Student: What chemical problem does this site on the DUF3805 domain-containing protein pose? The binder is a nanobody, and I number both chains sequentially, without an antibody numbering scheme.

Target: MNNYISRGGWFSFTLANGWTEYDDADDSTYAFWNEAEESWTGNFRITAFQWPNVTDPIVDKASEYITTEVLENTDAQKIILGEYDCAHYKKEFEQEGDHQVIYYWMTGKQNDIFICTFSIDKKQEAMPINARELTSVQNMIASIKII

Starting nanobody: QVQLQESGGGLVQAGGSLTLSCAVSGLYFLLQVMGWFRQAPGKEREFVAAIRLSDGSTYYTDSVKGRFTISRDNAKNTVFLQMNSLKPEDTAVYYCAAQRVFIEGALRSAEVIDYWGQGTQVTVSS

Modelled complex:
Amino acid sequence: MNNYISRGGWFSFTLANGWTEYDDADDSTYAFWNEAEESWTGNFRITAFQWPNVTDPIVDKASEYITTEVLENTDAQKIILGEYDCAHYKKEFEQEGDHQVIYYWMTGKQNDIFICTFSIDKKQEAMPINARELTSVQNMIASIKII
Amino acid sequence: QVQLQESGGGLVQAGGSLTLSCAVSGLYFLLQVMGWFRQAPGKEREFVAAIRLSDGSTYYTDSVKGRFTISRDNAKNTVFLQMNSLKPEDTAVYYCAAQRVFIEGALRSAEVIDYWGQGTQVTVSS
């Protein structure tokens, strides 16, 4: 388990063993996949945002955003990962023979928002490996710390 | 938490040009991708163009390459679609679309769009 420090140094999380970062060409997005597996088991992404204001203080913008997501998205569930309340749901799409499932966790604290996704081939959804990968992903999300 | 408002549609002769605009209200900073889809009568909504807001990278469906240009003005929270050399086949309702995150391989899929505009009609006559 490795401590991953964001490129701007303002958050960290515990990167699961065997997972490695790849270049997504976006300053706010961090992308990982489990290189220890023989084949692709999906892509985990953290997209991190900070509300574009000074530290004005009393309103927990992240909590408001998450609450609104759960209210406005009837497929969303509120779940807890570590200290984080999350809006959690999934989508499916099929494009030119490619059928994918995308899991979403929207979370954060105060002025910091993390939109986390895990994208897999639909065929993996029912396989035991997917339960293990989801556990790893959720543990990584639960480990997010603001520095 | 984001609202999209299109403008600029209308009637134009084949070979003509139009510029569509999409103004964003609400939480623009949460968006990573904006784009355009279109829907002709009796057909499914289809991808037209997208732009990644961070670096300006653009993506187009083949039938519009070289004729349409997507651009953004991040200071005004607005995305544009310049449509040149219009053909009758371009007749459709054009929808502005936005995604909060860039997801590899899903850019062209309507199922991953987080926010839709109401649509603006473009009609290209012979």
């Amino acid at each position: 388990m490795n401590n991953y420090i964001s490129r701007g140094g303002w958050f960290s999380f515990t990167l699961a063993n065997g997972w490695t970062e790849y270049d997504d060409a976006d300053d706010s997005t961090y992308a990982f996949w489990n290189e220890a597996e023989e084949s692709w088991t999906g892509n985990f992404r953290i997209t991190a945002f900070q509300w574009p204001n000074v530290t004005d203080p009393i309103v927990d913008k992240a909590s408001e955003y998450i609450t609104t997501e759960v209210l406005e998205n009837t497929d969303a569930q509120k779940i807890i990962l570590g200290e984080y309340d999350c809006a959690h749901y999934k989508k499916e799409f099929e494009q030119e023979g490619d059928h994918q499932v995308i899991y979403y966790w929207m979370t954060g604290k105060q002025n910091d928002i993390f939109i986390c996704t895990f994208s897999i081939d639909k065929k993996q959804e029912a396989m035991p490996i997917n339960a293990r990968e989801l556990t790893s992903v959720q543990n990584m999300i639960a480990s997010i710390k603001i520095i | 938490q984001v609202q999209l408002q299109e403008s600029g549609g209308g009637l134009v002769q084949a070979g003509g040009s139009l510029t569509l605009s999409c103004a964003v209200s609400g939480l623009y900073f949460l968006l990573q991708v904006m784009g355009w889809f279109r829907q002709a009568p009796g057909k499914e909504r289809e991808f037209v163009a997208a732009i990644r807001l961070s670096d300006g990278s653009t993506y187009y469906t083949d039938s519009v390459k070289g004729r349409f240009t997507i651009s953004r003005d991040n200071a005004k929270n607005t995305v544009f679609l310049q449509m040149n050399s219009l053909k009758p086949e371009d007749t459709a309702v054009y929808y502005c679309a936005a995604q909060r995150v860039f997801i590899e391989g899903a850019l062209r899929s309507a199922e991953v769009i987080d926010y839709w505009g109401q649509g603006t009609q473009v009609t290209v006559s012979s």

Tutor: The site spans strands, loops and a stretch of helix, mixing aromatic and aliphatic side chains with charged ones, mostly acids. A binder has to cover the greasy surface while offering partners to the polar groups it shields from water. All structures and binding effects here are computed, and only experiments could confirm them.

Student: In the first trial, does S109M in CDR3 improve the fit with the target?

Tutor: No, predicted binding is far worse. The binder's Ser109 rests against the target's Phe93, and with methionine no reliable complex emerges. The longer side chain may lack room beside that ring.

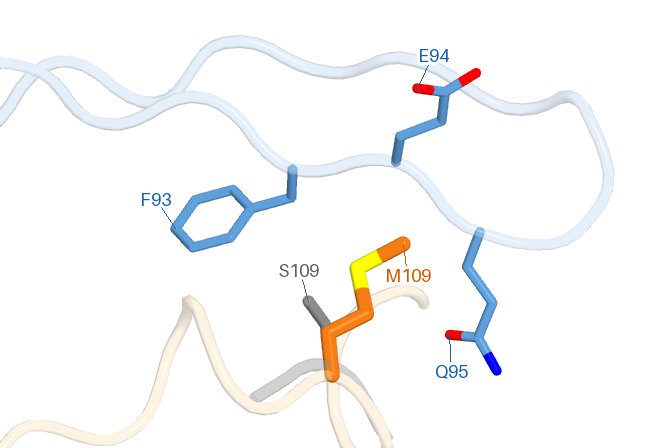
S109M near the target's Phe93, Glu94 and Gln95, with the old side chain gray, the new one orange and target residues blue. Only one of the repeated predictions is pictured each time, with dashes for its possible hydrogen bonds; the text follows the consensus of the predictions, so the two can differ.

Student: Can I order F29Y without worrying about losing binding?

Tutor: No, binding is expected to drop sharply. Phe29 in CDR1 nestles against the target's Phe49, Trp51 and Pro52, while the tyrosine variant has no convincing placement. Its added hydroxyl may be hard to accommodate among those nonpolar rings.

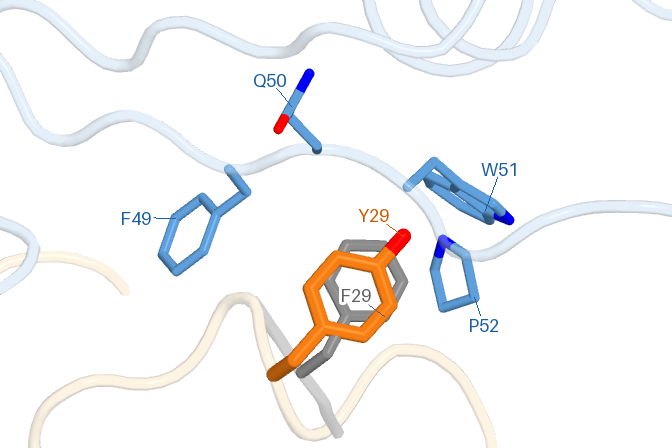
F29Y beside the target's Phe49, Gln50, Trp51 and Pro52.

Student: Might E104P be expected to bind more poorly?

Tutor: No, predicted binding is similar. Glu104 in CDR3 only grazes the target's Arg45, whereas proline sits against it. The acid apparently contributes little despite the positive charge nearby. With no clear gain, the starting design stays.

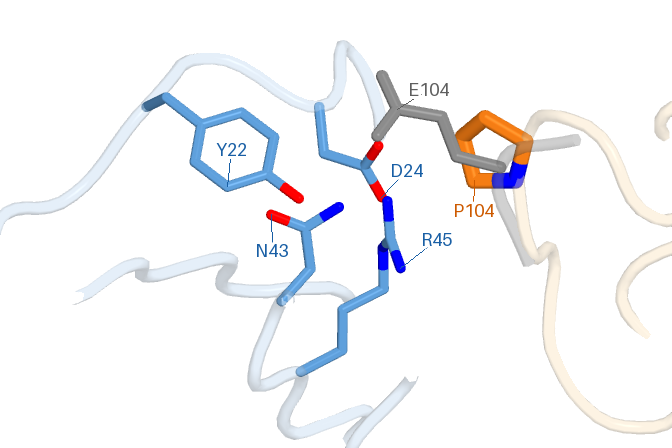
E104P near the target's Tyr22, Asp24, Asn43 and Arg45.

Student: Does A106W make the surfaces more complementary?

Tutor: No, modelled binding worsens. Ala106 in CDR3 touches the target's Phe93, and tryptophan also reaches its Glu94, Gln95, Asp98 and Gln100. Elsewhere, the binder's Gln32 trades hydrogen bonds to the target's Asp26, Ser28 and Thr29 for one to Thr47, and the binder's Arg100 nears the target's like-charged Lys91. The bulky ring seems to buy local contact by shifting the rest of the interface.

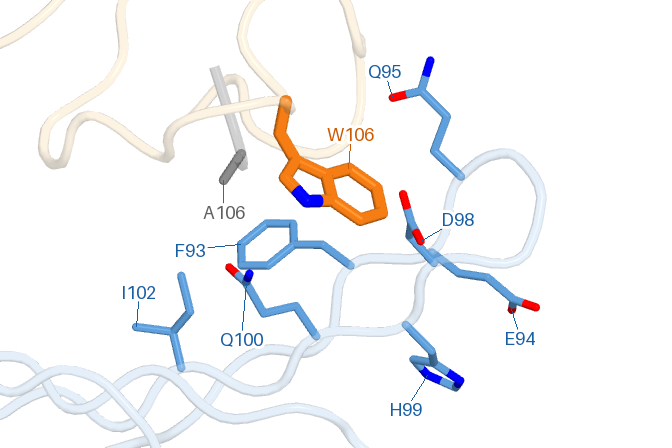
A106W among the target's Phe93, Glu94, Gln95, Asp98, Gln100 and Ile102.

Student: Is L30F safe to order?

Tutor: Yes, predicted binding holds steady. Leu30 in CDR1 lies against the target's Phe49 and Tyr65. Phenylalanine keeps Phe49 and exchanges Tyr65 for Trp51, while the binder's Gln1 loses contact with the target's Thr68 and Glu69. It looks like an even trade, so leucine stays.

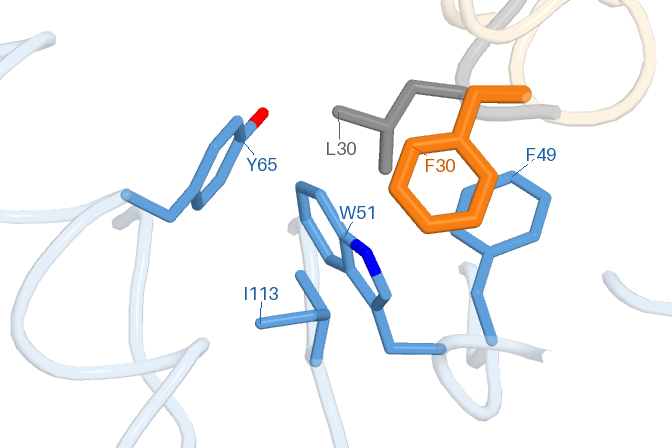
L30F beside the target's Phe49, Trp51, Tyr65 and Ile113.

Student: Might F102Q weaken binding?

Tutor: Yes, much poorer binding is expected, with no dependable bound arrangement. Phe102 in CDR3 only brushes the target's Asp24 and Arg45, so its contacts don't explain the loss. The ring may help hold the loop in shape.

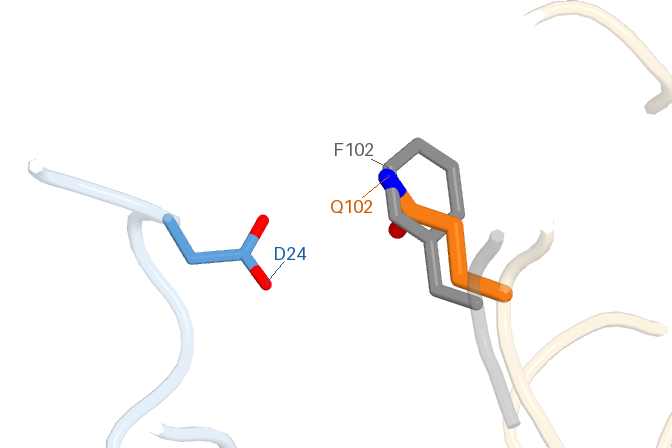
F102Q near the target's Asp24.

Student: Does F29M fit the target better?

Tutor: No, predicted binding falls steeply, and the complex becomes uncertain. Methionine is hydrophobic, but it is flexible and lacks the flat face that the binder's Phe29 offers the target's Phe49, Trp51 and Pro52. Together with the tyrosine result, this suggests a need for phenylalanine's particular shape.

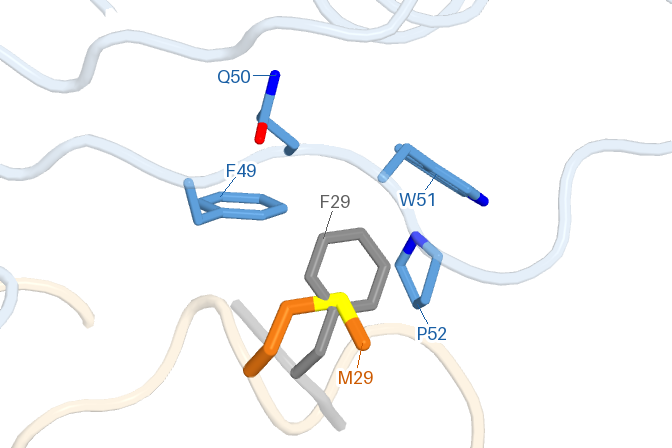
F29M beside the target's Phe49, Gln50, Trp51 and Pro52.

Student: Could I order F102E and expect to keep binding?

Tutor: No, predicted binding drops heavily, and the nanobody finds no settled position. Glutamate might be repelled by the target's Asp24, but neutral glutamine fares badly too. Losing the binder's hydrophobic ring is the likelier shared cause.

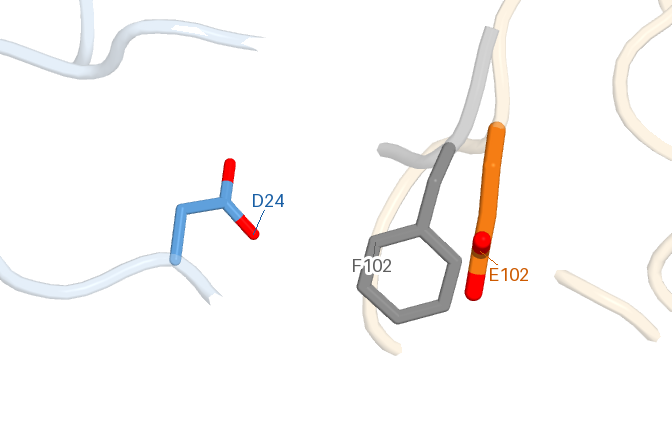
F102E near the target's Asp24.

Student: Should I expect poorer binding from L30A?

Tutor: Yes, far poorer, with no trustworthy model of the complex. Alanine is probably too short to cover the target's Phe49 and Tyr65 as leucine does. Since phenylalanine is tolerated, this binder position seems to need hydrophobic bulk more than an exact shape.

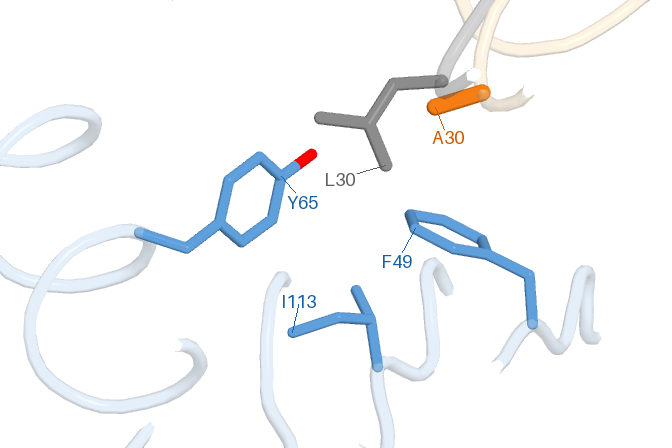
L30A near the target's Phe49, Tyr65 and Ile113.

Student: Does A106R improve the match?

Tutor: No, computed binding is much worse, and no credible docking remains. The target's Asp98 is nearby, but the surface that the binder's alanine touches is the Phe93 ring. With tryptophan also unfavorable, a small side chain appears to suit this spot.

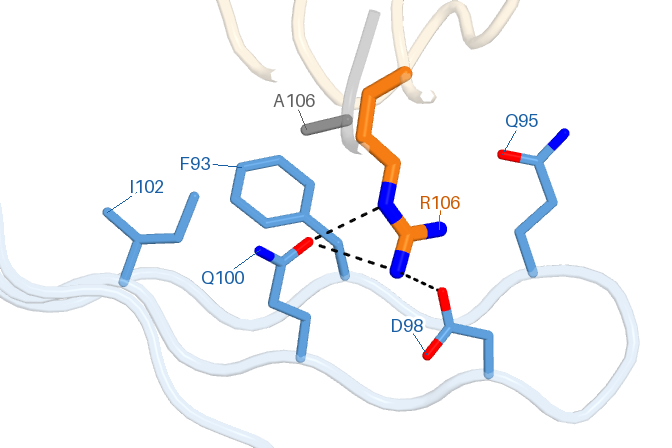
A106R among the target's Phe93, Gln95, Asp98, Gln100 and Ile102.

Student: Can I order L27K without risking binding?

Tutor: No, a large loss is predicted. Leu27 in CDR1 leans on the target's Trp51, and the lysine variant cannot be placed reliably. Replacing a branched nonpolar group with a charge probably spoils that contact, even with the target's Glu64 close by.

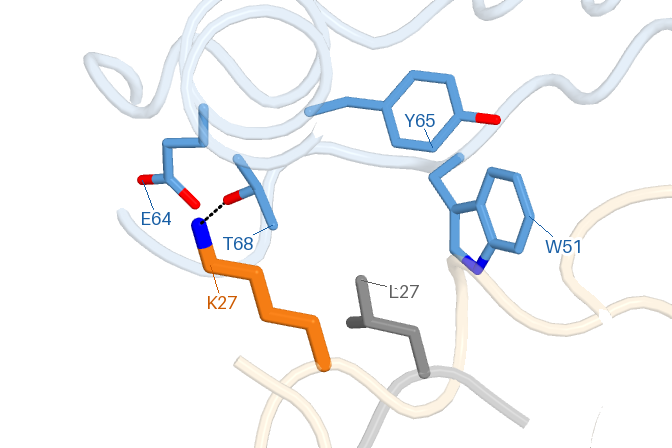
L27K near the target's Trp51, Glu64, Tyr65 and Thr68.

Student: Might Q99N bind more poorly?

Tutor: No, it is predicted to bind better, and it becomes the best design so far. Neither amide at this CDR3 position makes lasting contact with the target. Elsewhere, the binder's Ile103 and Val112 gain contacts with the target's Arg45 and Lys91, respectively. The binder's Gln32 loses its hydrogen bond to the target's Asp26, and Glu111 leaves the target's Phe93. The shorter side chain may reseat the loop, though the contacts don't settle the cause.

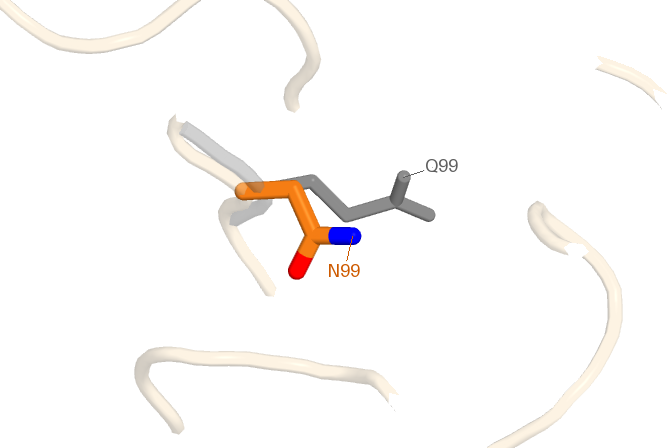
Q99N, with no target residue close enough to be drawn.

Student: With Q99N carried forward, does R100H improve complementarity?

Tutor: No, predicted binding worsens. Arg100 in CDR3 hydrogen-bonds to the target's Tyr65 and Tyr89, forms a salt bridge with Glu69, and lies across Met106 and Ile115. Histidine keeps the Tyr65 bond and the nonpolar contacts but loses Tyr89 and Glu69. Being shorter and mostly neutral, it probably cannot replace arginine's charged tip, and new contacts elsewhere don't make up the difference.

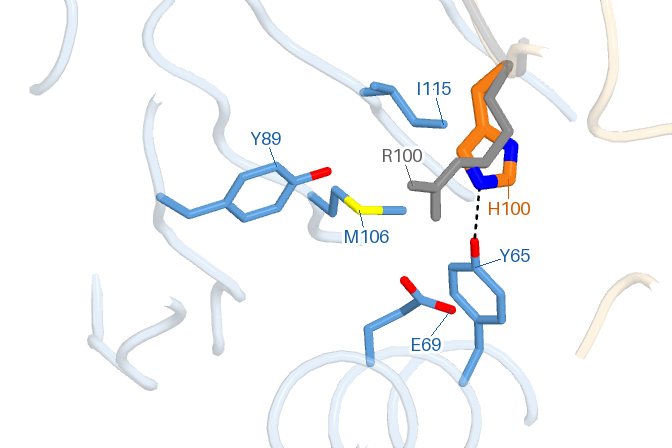
R100H among the target's Tyr65, Glu69, Tyr89, Met106 and Ile115.

Student: Can I add S109A without losing binding?

Tutor: Yes, predicted binding improves, so Q99N+S109A is the best design so far. Like serine, alanine touches the target's Phe93, and it also meets Gln95, while the binder's Glu111 returns to Phe93. Given the methionine result, this position seems to favor a small nonpolar group, with no hydroxyl to strip of water.

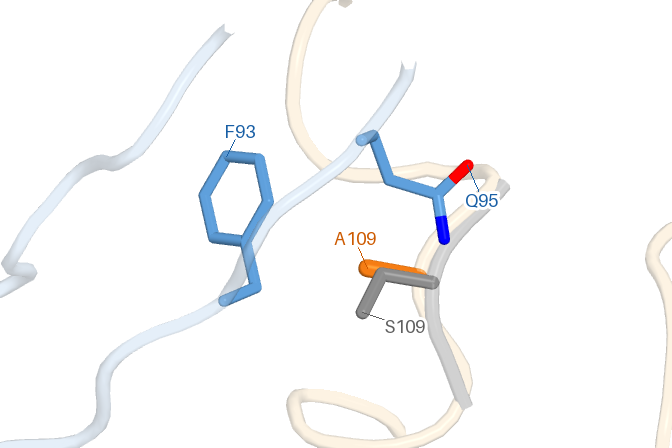
S109A beside the target's Phe93 and Gln95.

Student: Might adding G105R be expected to weaken binding?

Tutor: No, modelled binding improves, and this substitution is kept too. Gly105 in CDR3 hardly reaches the target's Phe93, whereas arginine forms a salt bridge with the target's Asp98. That pairing plausibly explains the gain. Compare A106R next door: a charge seems to help only where it has room and can reach a partner.

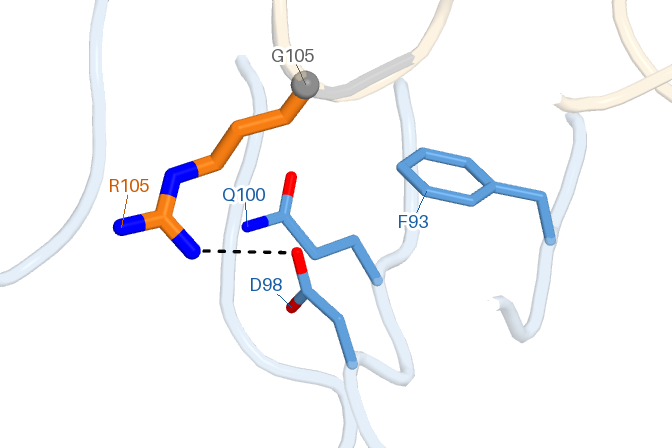
G105R near the target's Phe93, Asp98 and Gln100.

Student: On that background, does R100M give a better fit?

Tutor: No, predicted binding is far worse than for the best design so far. Methionine preserves the contacts with the target's Met106 and Ile115 but loses arginine's hydrogen bond to Tyr65 and salt bridge to Glu69. The binder's Gln1 picks up a hydrogen bond to that glutamate, apparently too little to compensate. As with histidine, covering the nonpolar surface seems insufficient without the charge.

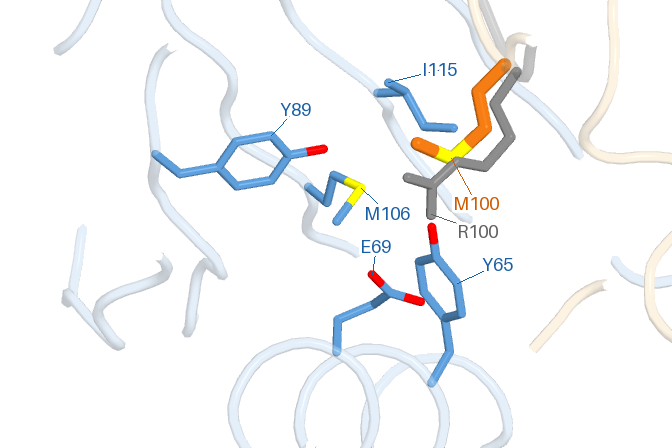
R100M among the target's Tyr65, Glu69, Tyr89, Met106 and Ile115.

Student: Which design is best overall?

Tutor: The one carrying Q99N+G105R+S109A. It has a confidently modelled interface and is predicted to bind far better than the start.

Final nanobody: QVQLQESGGGLVQAGGSLTLSCAVSGLYFLLQVMGWFRQAPGKEREFVAAIRLSDGSTYYTDSVKGRFTISRDNAKNTVFLQMNSLKPEDTAVYYCAANRVFIERALRAAEVIDYWGQGTQVTVSS

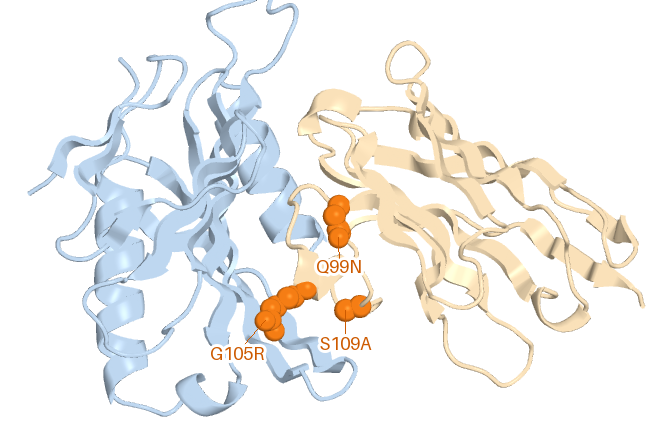
The whole final complex, with the target pale blue, the binder pale orange and the side chains that differ from the start as orange spheres.

Student: So what does this target want from a binder?

Tutor: The predictions favor hydrophobic CDR1 side chains over the target's Phe49, Trp51, Pro52 and Tyr65: leucine at binder position 27, phenylalanine at 29, and leucine or phenylalanine at 30. In CDR3 they favor arginines at 100 and 105, paired with the target's Glu69 and Asp98, and small alanines at 106 and 109 against its Phe93.

They also favor the binder's Asn99 and Phe102, which make little or no direct contact and may shape the loop, while position 104 accepts glutamate or proline. In CDR2, Arg52 pairs with the target's Asp24 and Asp26, and Ser54 hydrogen-bonds to that Asp26, though no trial tests either.

The binder changes that the predictions disfavor are lysine at 27, tyrosine or methionine at 29, alanine at 30, losing the arginine at 100, polar replacements at 102, and bulky side chains at 106 or 109.